User: The target is a ParD family antitoxin from a type II toxin-antitoxin system of Rhodospirillales. Where does my three-helix minibinder sit on it?

Target: MPTRNIVLTDSQDSFVGELVESGRYKSASEVMRESLRLLEDRFERRKAELEDIRAGILEGLRQAEEGDFADGSAEEVIERAFSRARNATAR

Starting binder: MSLEDIEQLVKGAVILAGDVMVDNSKKHSEKDVDETKAEFESIDKDVQALKGKKLSQKELMEIYAKVKERIIRILARIFSIIKENSN

Predicted complex (target, then binder):
């Protein structure tokens, strides 16, 4: 079981102490383990969310690839699309 | 595969990005539009720089994959901004 020393702010130390003294946690180590588990859960949820977004984007791009070309050059398509978006955003 | 296929991918992605930003105009800024436009312009510049070069099918497939990945990152950022500004 690895040991890692960390430095807490006064506010962080007081909060950890309150959680242990209230009986909610057995030790500061248990507070830290719970905090890391919550942080790990946040990262995993974010990772899963990004993968779902990526899958939806890939499906949308696949559908666009199967559609007709927009008329004009890529430069002209870019200018038209983002002029529309800027105008909508400015309103 | 050809350079035209890569340009079609870029055009399709631009239309998708533009439509998403129009439909969600209250959930991002004019700066977000300008930055997104600049990123697609950068992709187009890189694609246009390939005109006249002799590229193998392997090279074209690799460029297509790289362009697709750049597009996915741009679109993911757009959706992230919109989500952040939604309830």
């Amino acid at each position: 079981m690895p040991t890692r020393n960390i430095v807490l702010t006064d506010s962080q130390d007081s909060f950890v102490g309150e959680l242990v003294e209230s009986g909610r946690y057995k030790s500061a180590s248990e507070v830290m383990r719970e905090s890391l588990r919550l942080l790990e859960d946040r990262f995993e949820r974010r990772k899963a969310e990004l993968e779902d977004i990526r899958a939806g984007i890939l499906e949308g791009l696949r559908q666009a690839e199967e559609g007709d070309f927009a008329d004009g050059s890529a430069e002209e398509v870019i200018e038209r699309a983002f002029s529309r978006a800027r105008n909508a955003t400015a309103r | 595969m050809s350079l035209e296929d890569i340009e079609q991918l870029v055009k399709g992605a631009v239309i998708l990005a533009g439509d998403v930003m129009v439909d969600n105009s209250k959930k991002h800024s004019e700066k977000d539009v300008d930055e997104t436009k600049a990123e697609f312009e950068s992709i187009d510049k890189d694609v246009q720089a390939l005109k006249g070069k002799k590229l193998s099918q392997k090279e074209l497939m690799e460029i297509y994959a790289k362009v697709k990945e750049r597009i996915i990152r741009i679109l993911a950022r757009i959706f992230s901004i919109i989500k952040e500004n939604s309830n």

Model: It sits against the target's C-terminal half, on two helical stretches and the loop between them, where hydrophobic and charged side chains mix. All structures and binding effects here come from computation, not experiment.

User: In the model, does the binder mutation p.Lys11His tighten or loosen the complex?

Model: It loosens the modelled complex. Lys11, in helix 1, lies against target Phe69, Ser73, Ala74 and Val77 and hydrogen-bonds to the Gly72 backbone. Histidine bonds to the Ala74 backbone instead and touches only Ala74 and Val77, probably lacking the reach to follow the loop.

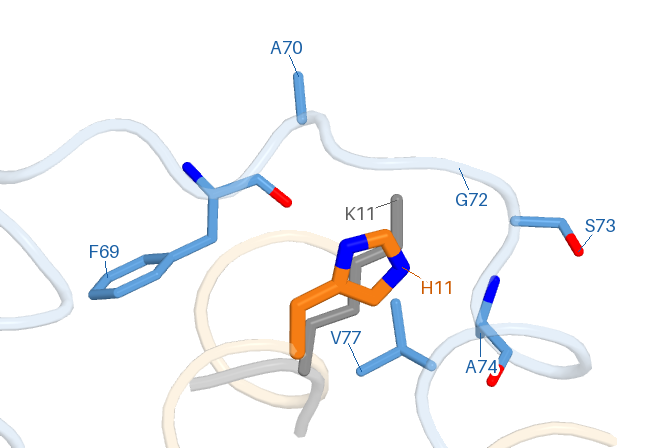
Binder p.Lys11His, old side chain gray and new orange, with target Phe69, Gly72, Ala74 and Val77 in blue. The close-ups each come from a single predicted structure, whose polar contacts are dashed; the text counts only contacts that most of the models share.

User: Is the p.Glu4Asp mutant a poorer binder than the baseline, the best design so far?

Model: No, it is predicted to be equivalent, so Glu4 stays. This helix 1 residue only grazes target Phe69, and the shorter aspartate makes no lasting contact, so little seems at stake.

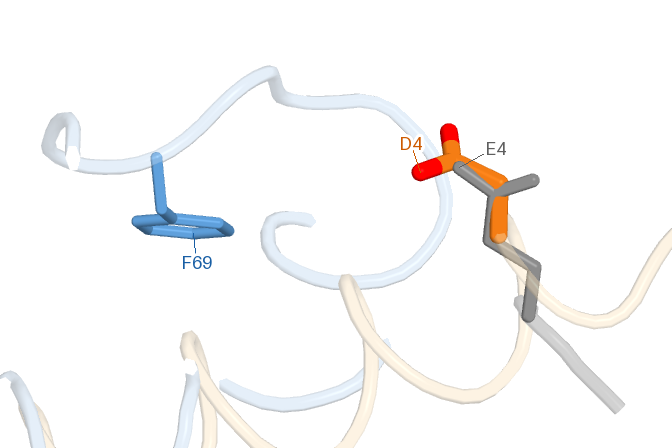
Binder p.Glu4Asp beside target Phe69.

User: Does the binder bind better with p.Gly18Ile?

Model: No, worse in the prediction. Gly18, in helix 1, brushes target Ala81, Phe82 and Ala85. Isoleucine packs against the first two, but binder Ile15 loses target Val77, Ala17 loses Phe82, and Asp19 loses its salt bridge to Arg84. The bulk probably props the helices apart.

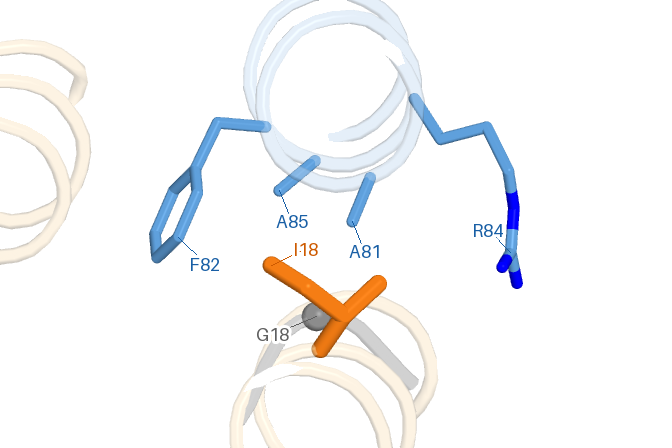
Binder p.Gly18Ile facing target Ala81, Phe82, Arg84 and Ala85.

User: I'm considering ordering p.Lys37Arg. Does it bind better or worse than the baseline?

Model: Neither; predicted binding is about the same, and Lys37 stays. In helix 2, both side chains rest on target Ile78 and Phe82 and form a salt bridge with Glu79, which arginine also packs against. Either long, positive residue appears to serve.

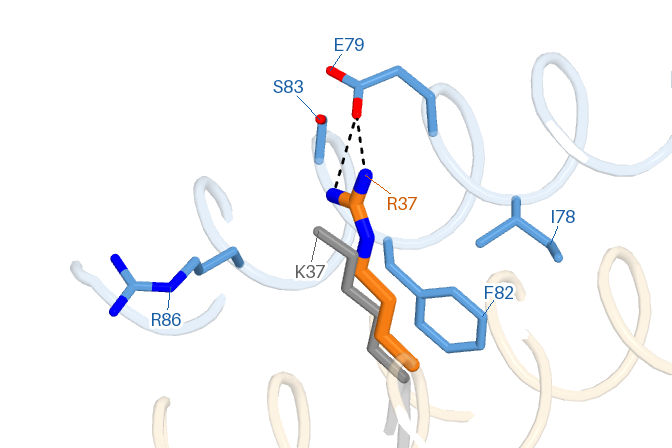
Binder p.Lys37Arg near target Ile78, Glu79 and Phe82.

User: Can you tell me whether binding gets worse or better with p.Phe79Tyr?

Model: Better, the model predicts, and this mutant becomes the baseline. Both rings pack from helix 3 against target Ile53 and Ile57. Tyrosine adds a hydroxyl, but the unchanged contacts don't explain the gain.

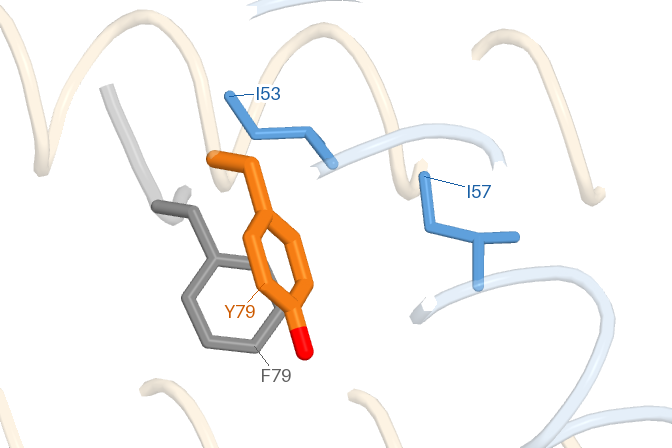
Binder p.Phe79Tyr against target Ile53 and Ile57.

User: Does p.Leu9Ala tighten or loosen the modelled complex?

Model: It loosens the modelled complex. Leu9, in helix 1, leans on target Glu65, whereas alanine only skims Leu61. Binder Glu7 and Glu41 gain contacts, but Gln8 loses a hydrogen bond to the target's Phe69 backbone and Ile72 leaves target Leu61. A methyl group seems too small here.

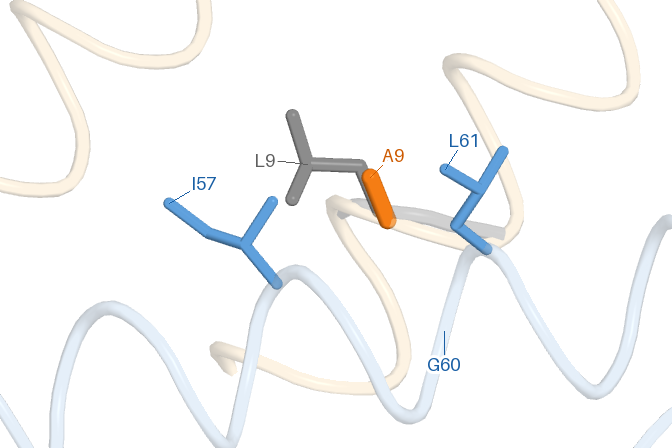
Binder p.Leu9Ala near target Ile57, Gly60 and Leu61, with the old binder superimposed on the new pose.

User: Is p.Leu16Met a poorer binder than the baseline?

Model: Yes, poorer by prediction. Leu16, in helix 1, covers target Gly60, and methionine touches Ile57 as well. The contacts don't account for the drop, though ordering a more flexible side chain may carry a cost.

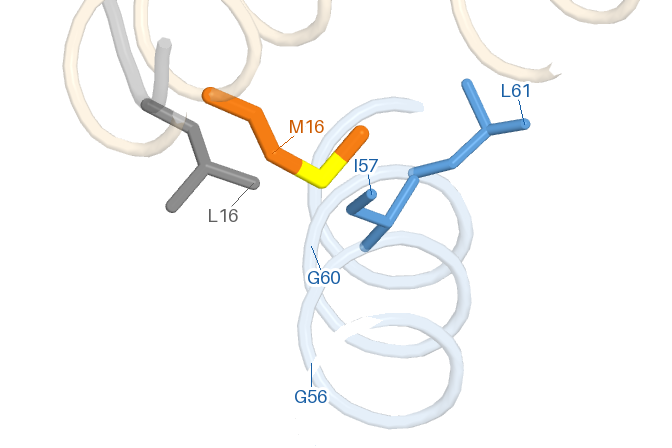
Binder p.Leu16Met near target Ile57, Gly60 and Leu61.

User: Does the binder do better with p.Leu9Val?

Model: No, it is predicted to bind worse. Valine keeps the contact with target Glu65, but as with alanine, binder Glu41 gains target Ile78 while Gln8 loses its bond to the Phe69 backbone. Shortening residue 9 may subtly reseat helix 1.

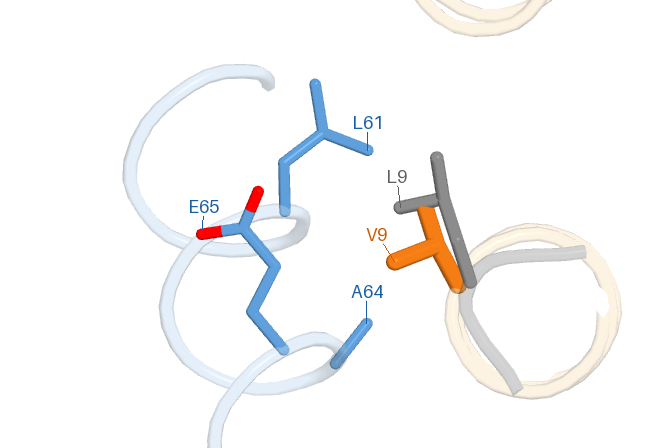
Binder p.Leu9Val beside target Leu61, Ala64 and Glu65.

User: If I order p.Asp19Ser, should I expect better or worse binding?

Model: Worse; predicted binding drops. Asp19, in helix 1, forms a salt bridge with target Arg84. Neutral serine finds no stable partner, so the lost charge pair is the likely cause.

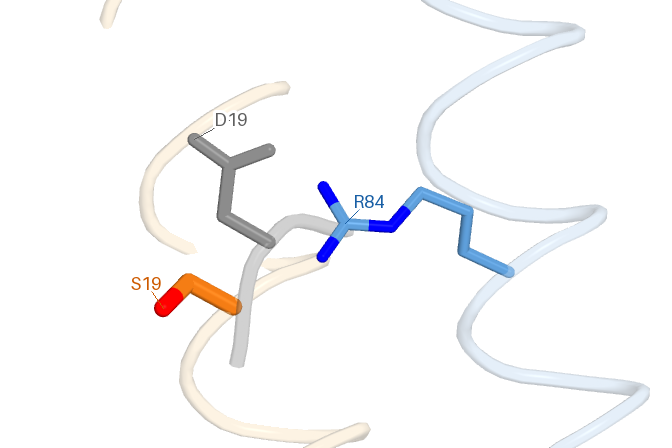
Binder p.Asp19Ser opposite target Arg84.

User: Does binding get worse or better with p.Ile15Ala and p.Ser25Thr together?

Model: Worse, according to the model. Ile15, in helix 1, packs against target Phe69 and Val77, and alanine holds neither. In the following loop, threonine keeps serine's contact with target Ala88 and adds Thr89. Binder Gln8 again loses its hydrogen bond. Lost hydrophobic packing is plausible as the cause, but neither mutation is tested alone.

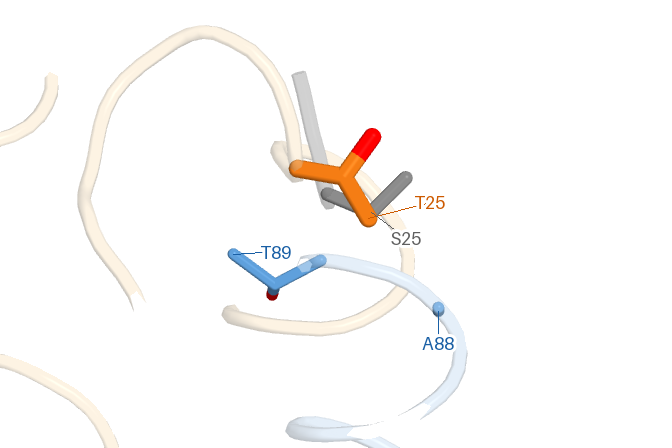
Binder p.Ser25Thr beside target Ala88 and Thr89.

User: Do p.Leu9Tyr and p.Ser25Ala together tighten or loosen the complex?

Model: They tighten the computed complex, and both enter the baseline. Tyr9 spans target Ala64 as well as Glu65, while Ala25 keeps the Ala88 contact. Binder Tyr79 gains target Leu50, and Ile72 loses Leu61. A benefit from the larger ring would fit the results for alanine and valine at position 9, but the credit belongs to the pair.

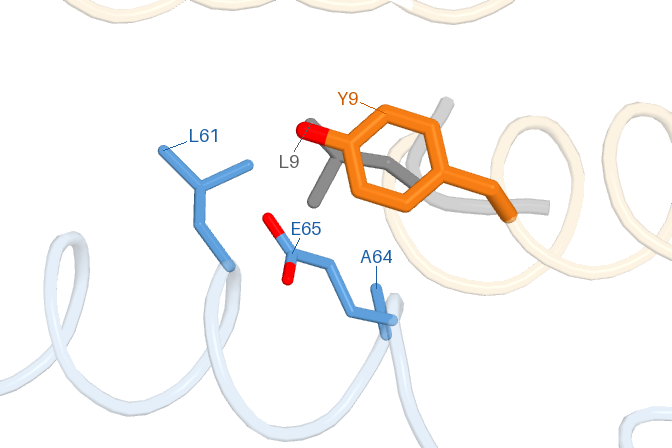
Binder p.Leu9Tyr near target Leu61, Ala64 and Glu65.

User: Is p.Ser86Thr a poorer binder than this baseline?

Model: No, it is predicted to be better, and it is carried forward. In the binder's tail, both residues make a backbone hydrogen bond with target Arg46, but threonine also packs against Leu50. Its extra methyl probably helps, although binder Asp34 loses packing with target Arg86 and Lys68 loses a salt bridge to Glu65.

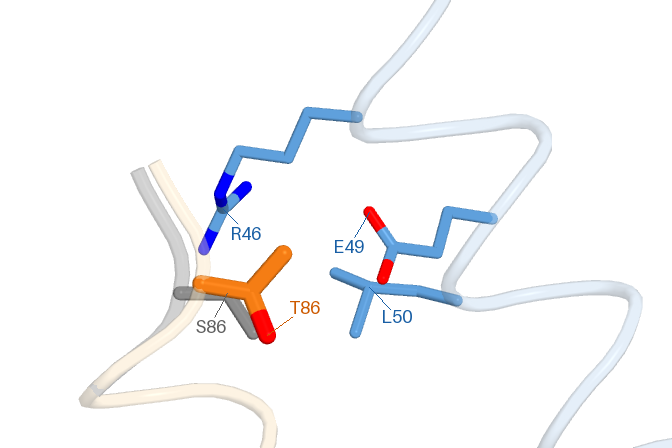
Binder p.Ser86Thr near target Arg46, Glu49 and Leu50.

User: Does the binder bind better with p.Lys27Glu?

Model: No, worse in the model. Lys27, in the loop after helix 1, forms a salt bridge with target Glu49. Glutamate has no lasting contact and is presumably repelled. Binder His28 and Thr86 gain hydrogen bonds, but Thr86 leaves target Leu50 and Lys83 loses its backbone bond with Arg46.

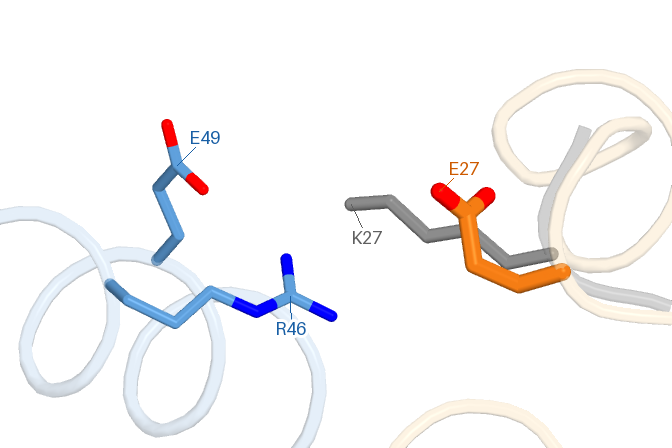
Binder p.Lys27Glu near target Arg46 and Glu49.

User: I'm weighing an order for p.Lys68Glu. Does it bind better or worse?

Model: Far worse; predicted binding drops sharply. Lys68, in helix 3, lies against target Glu65, while glutamate pairs with Arg54 instead. Binder Tyr9 moves from target Ala64 and Glu65 to Ile57, and Leu16 from Gly60 to Gly56. The charge reversal seems to shift the binder along this target helix, at a cost the new salt bridge doesn't repay.

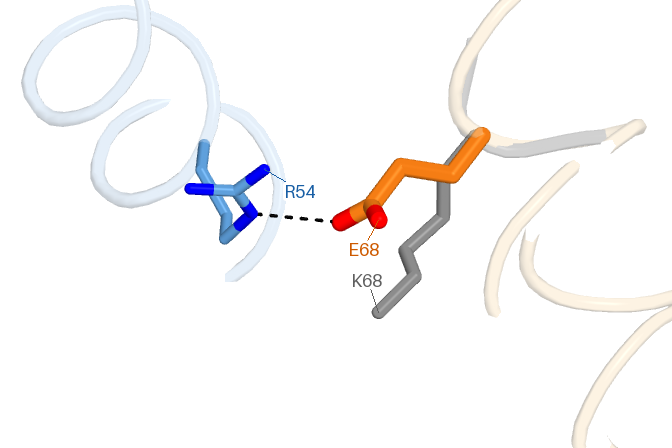
Binder p.Lys68Glu with target Arg54, the old binder superimposed on the new pose.

User: Can you tell me whether p.Gly18Ile makes binding worse or better on the current baseline?

Model: Worse again, the model predicts. Isoleucine presses on target Ala81, Phe82 and Ala85, which glycine merely brushes. Binder Glu7 and Lys68 gain interactions, but Ile15 and Ala17 again lose target Val77 and Phe82, and Glu30 loses packing with Arg86. There appears to be too little room.

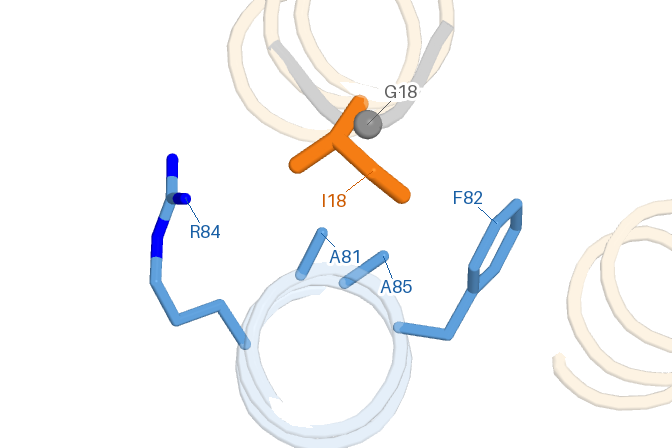
Binder p.Gly18Ile against target Ala81, Phe82 and Ala85.

User: Do p.Asn24Trp and p.Val33Asp together tighten or loosen the complex?

Model: They are predicted to loosen it greatly, and the model cannot place this mutant reliably, so its contacts are unknown. Asn24, ending helix 1, hardly meets target Ile53, while Val33, in helix 2, nestles against Phe82, Ala85 and Arg86. Burying an aspartate could be costly, and tryptophan could crowd the interface, but their effects can't be separated.

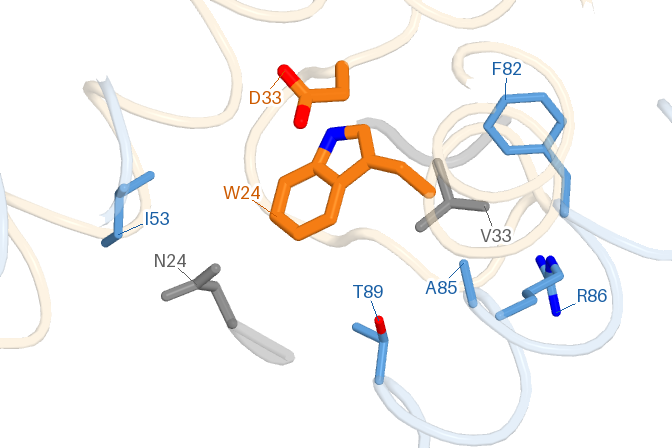
Binder p.Asn24Trp and p.Val33Asp, overlaid on the earlier design's pose, near target Ile53, Phe82, Ala85 and Arg86.

User: Which design is best overall?

Model: The one carrying p.Leu9Tyr, p.Ser25Ala, p.Phe79Tyr and p.Ser86Thr. It is predicted to bind far better than the start, with a confidently modelled interface.

Final binder: MSLEDIEQYVKGAVILAGDVMVDNAKKHSEKDVDETKAEFESIDKDVQALKGKKLSQKELMEIYAKVKERIIRILARIYSIIKENTN

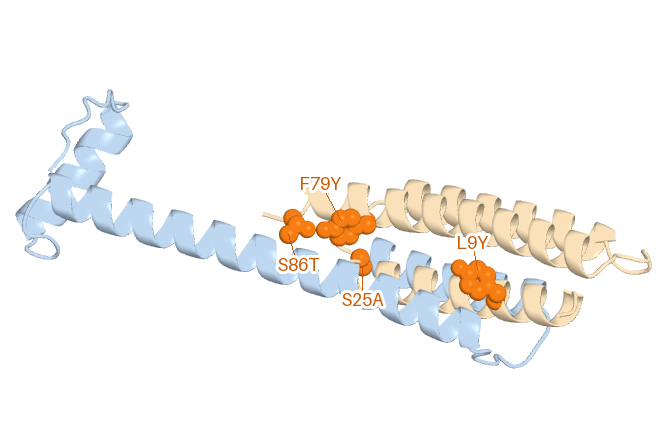
The final complex, target pale blue and binder pale orange, with side chains that differ from the start as orange spheres.

User: What does this target want from a binder?

Model: The predictions favor hydrophobic cover on both target helices. Binder Val14, Ile15, Val33 and Phe40 cover target Val77, Ile78 and Phe82, while Leu16, Leu75 and Tyr79 cover the stretch from Leu50 to Leu61. They favor tyrosine at binder position 79, threonine at 86 against target Leu50, and Tyr9 together with Ala25.

They also favor matched charges: binder Asp19 facing target Arg84, Lys27 facing Glu49, lysine or arginine at 37 facing Glu79, and Lys68 beside Glu65. Binder position 11 suits a long lysine along the target loop, and position 18 suits glycine where the helices come close.

The models argue against bulk at 18, smaller residues at 9, histidine at 11, methionine at 16, and removing the charge at 19 or reversing it at 27 or 68. Paired mutations also suggest keeping 15 and 33 hydrophobic and well filled, though less certainly. An added contact is no guarantee of better predicted binding, especially when it displaces its neighbours.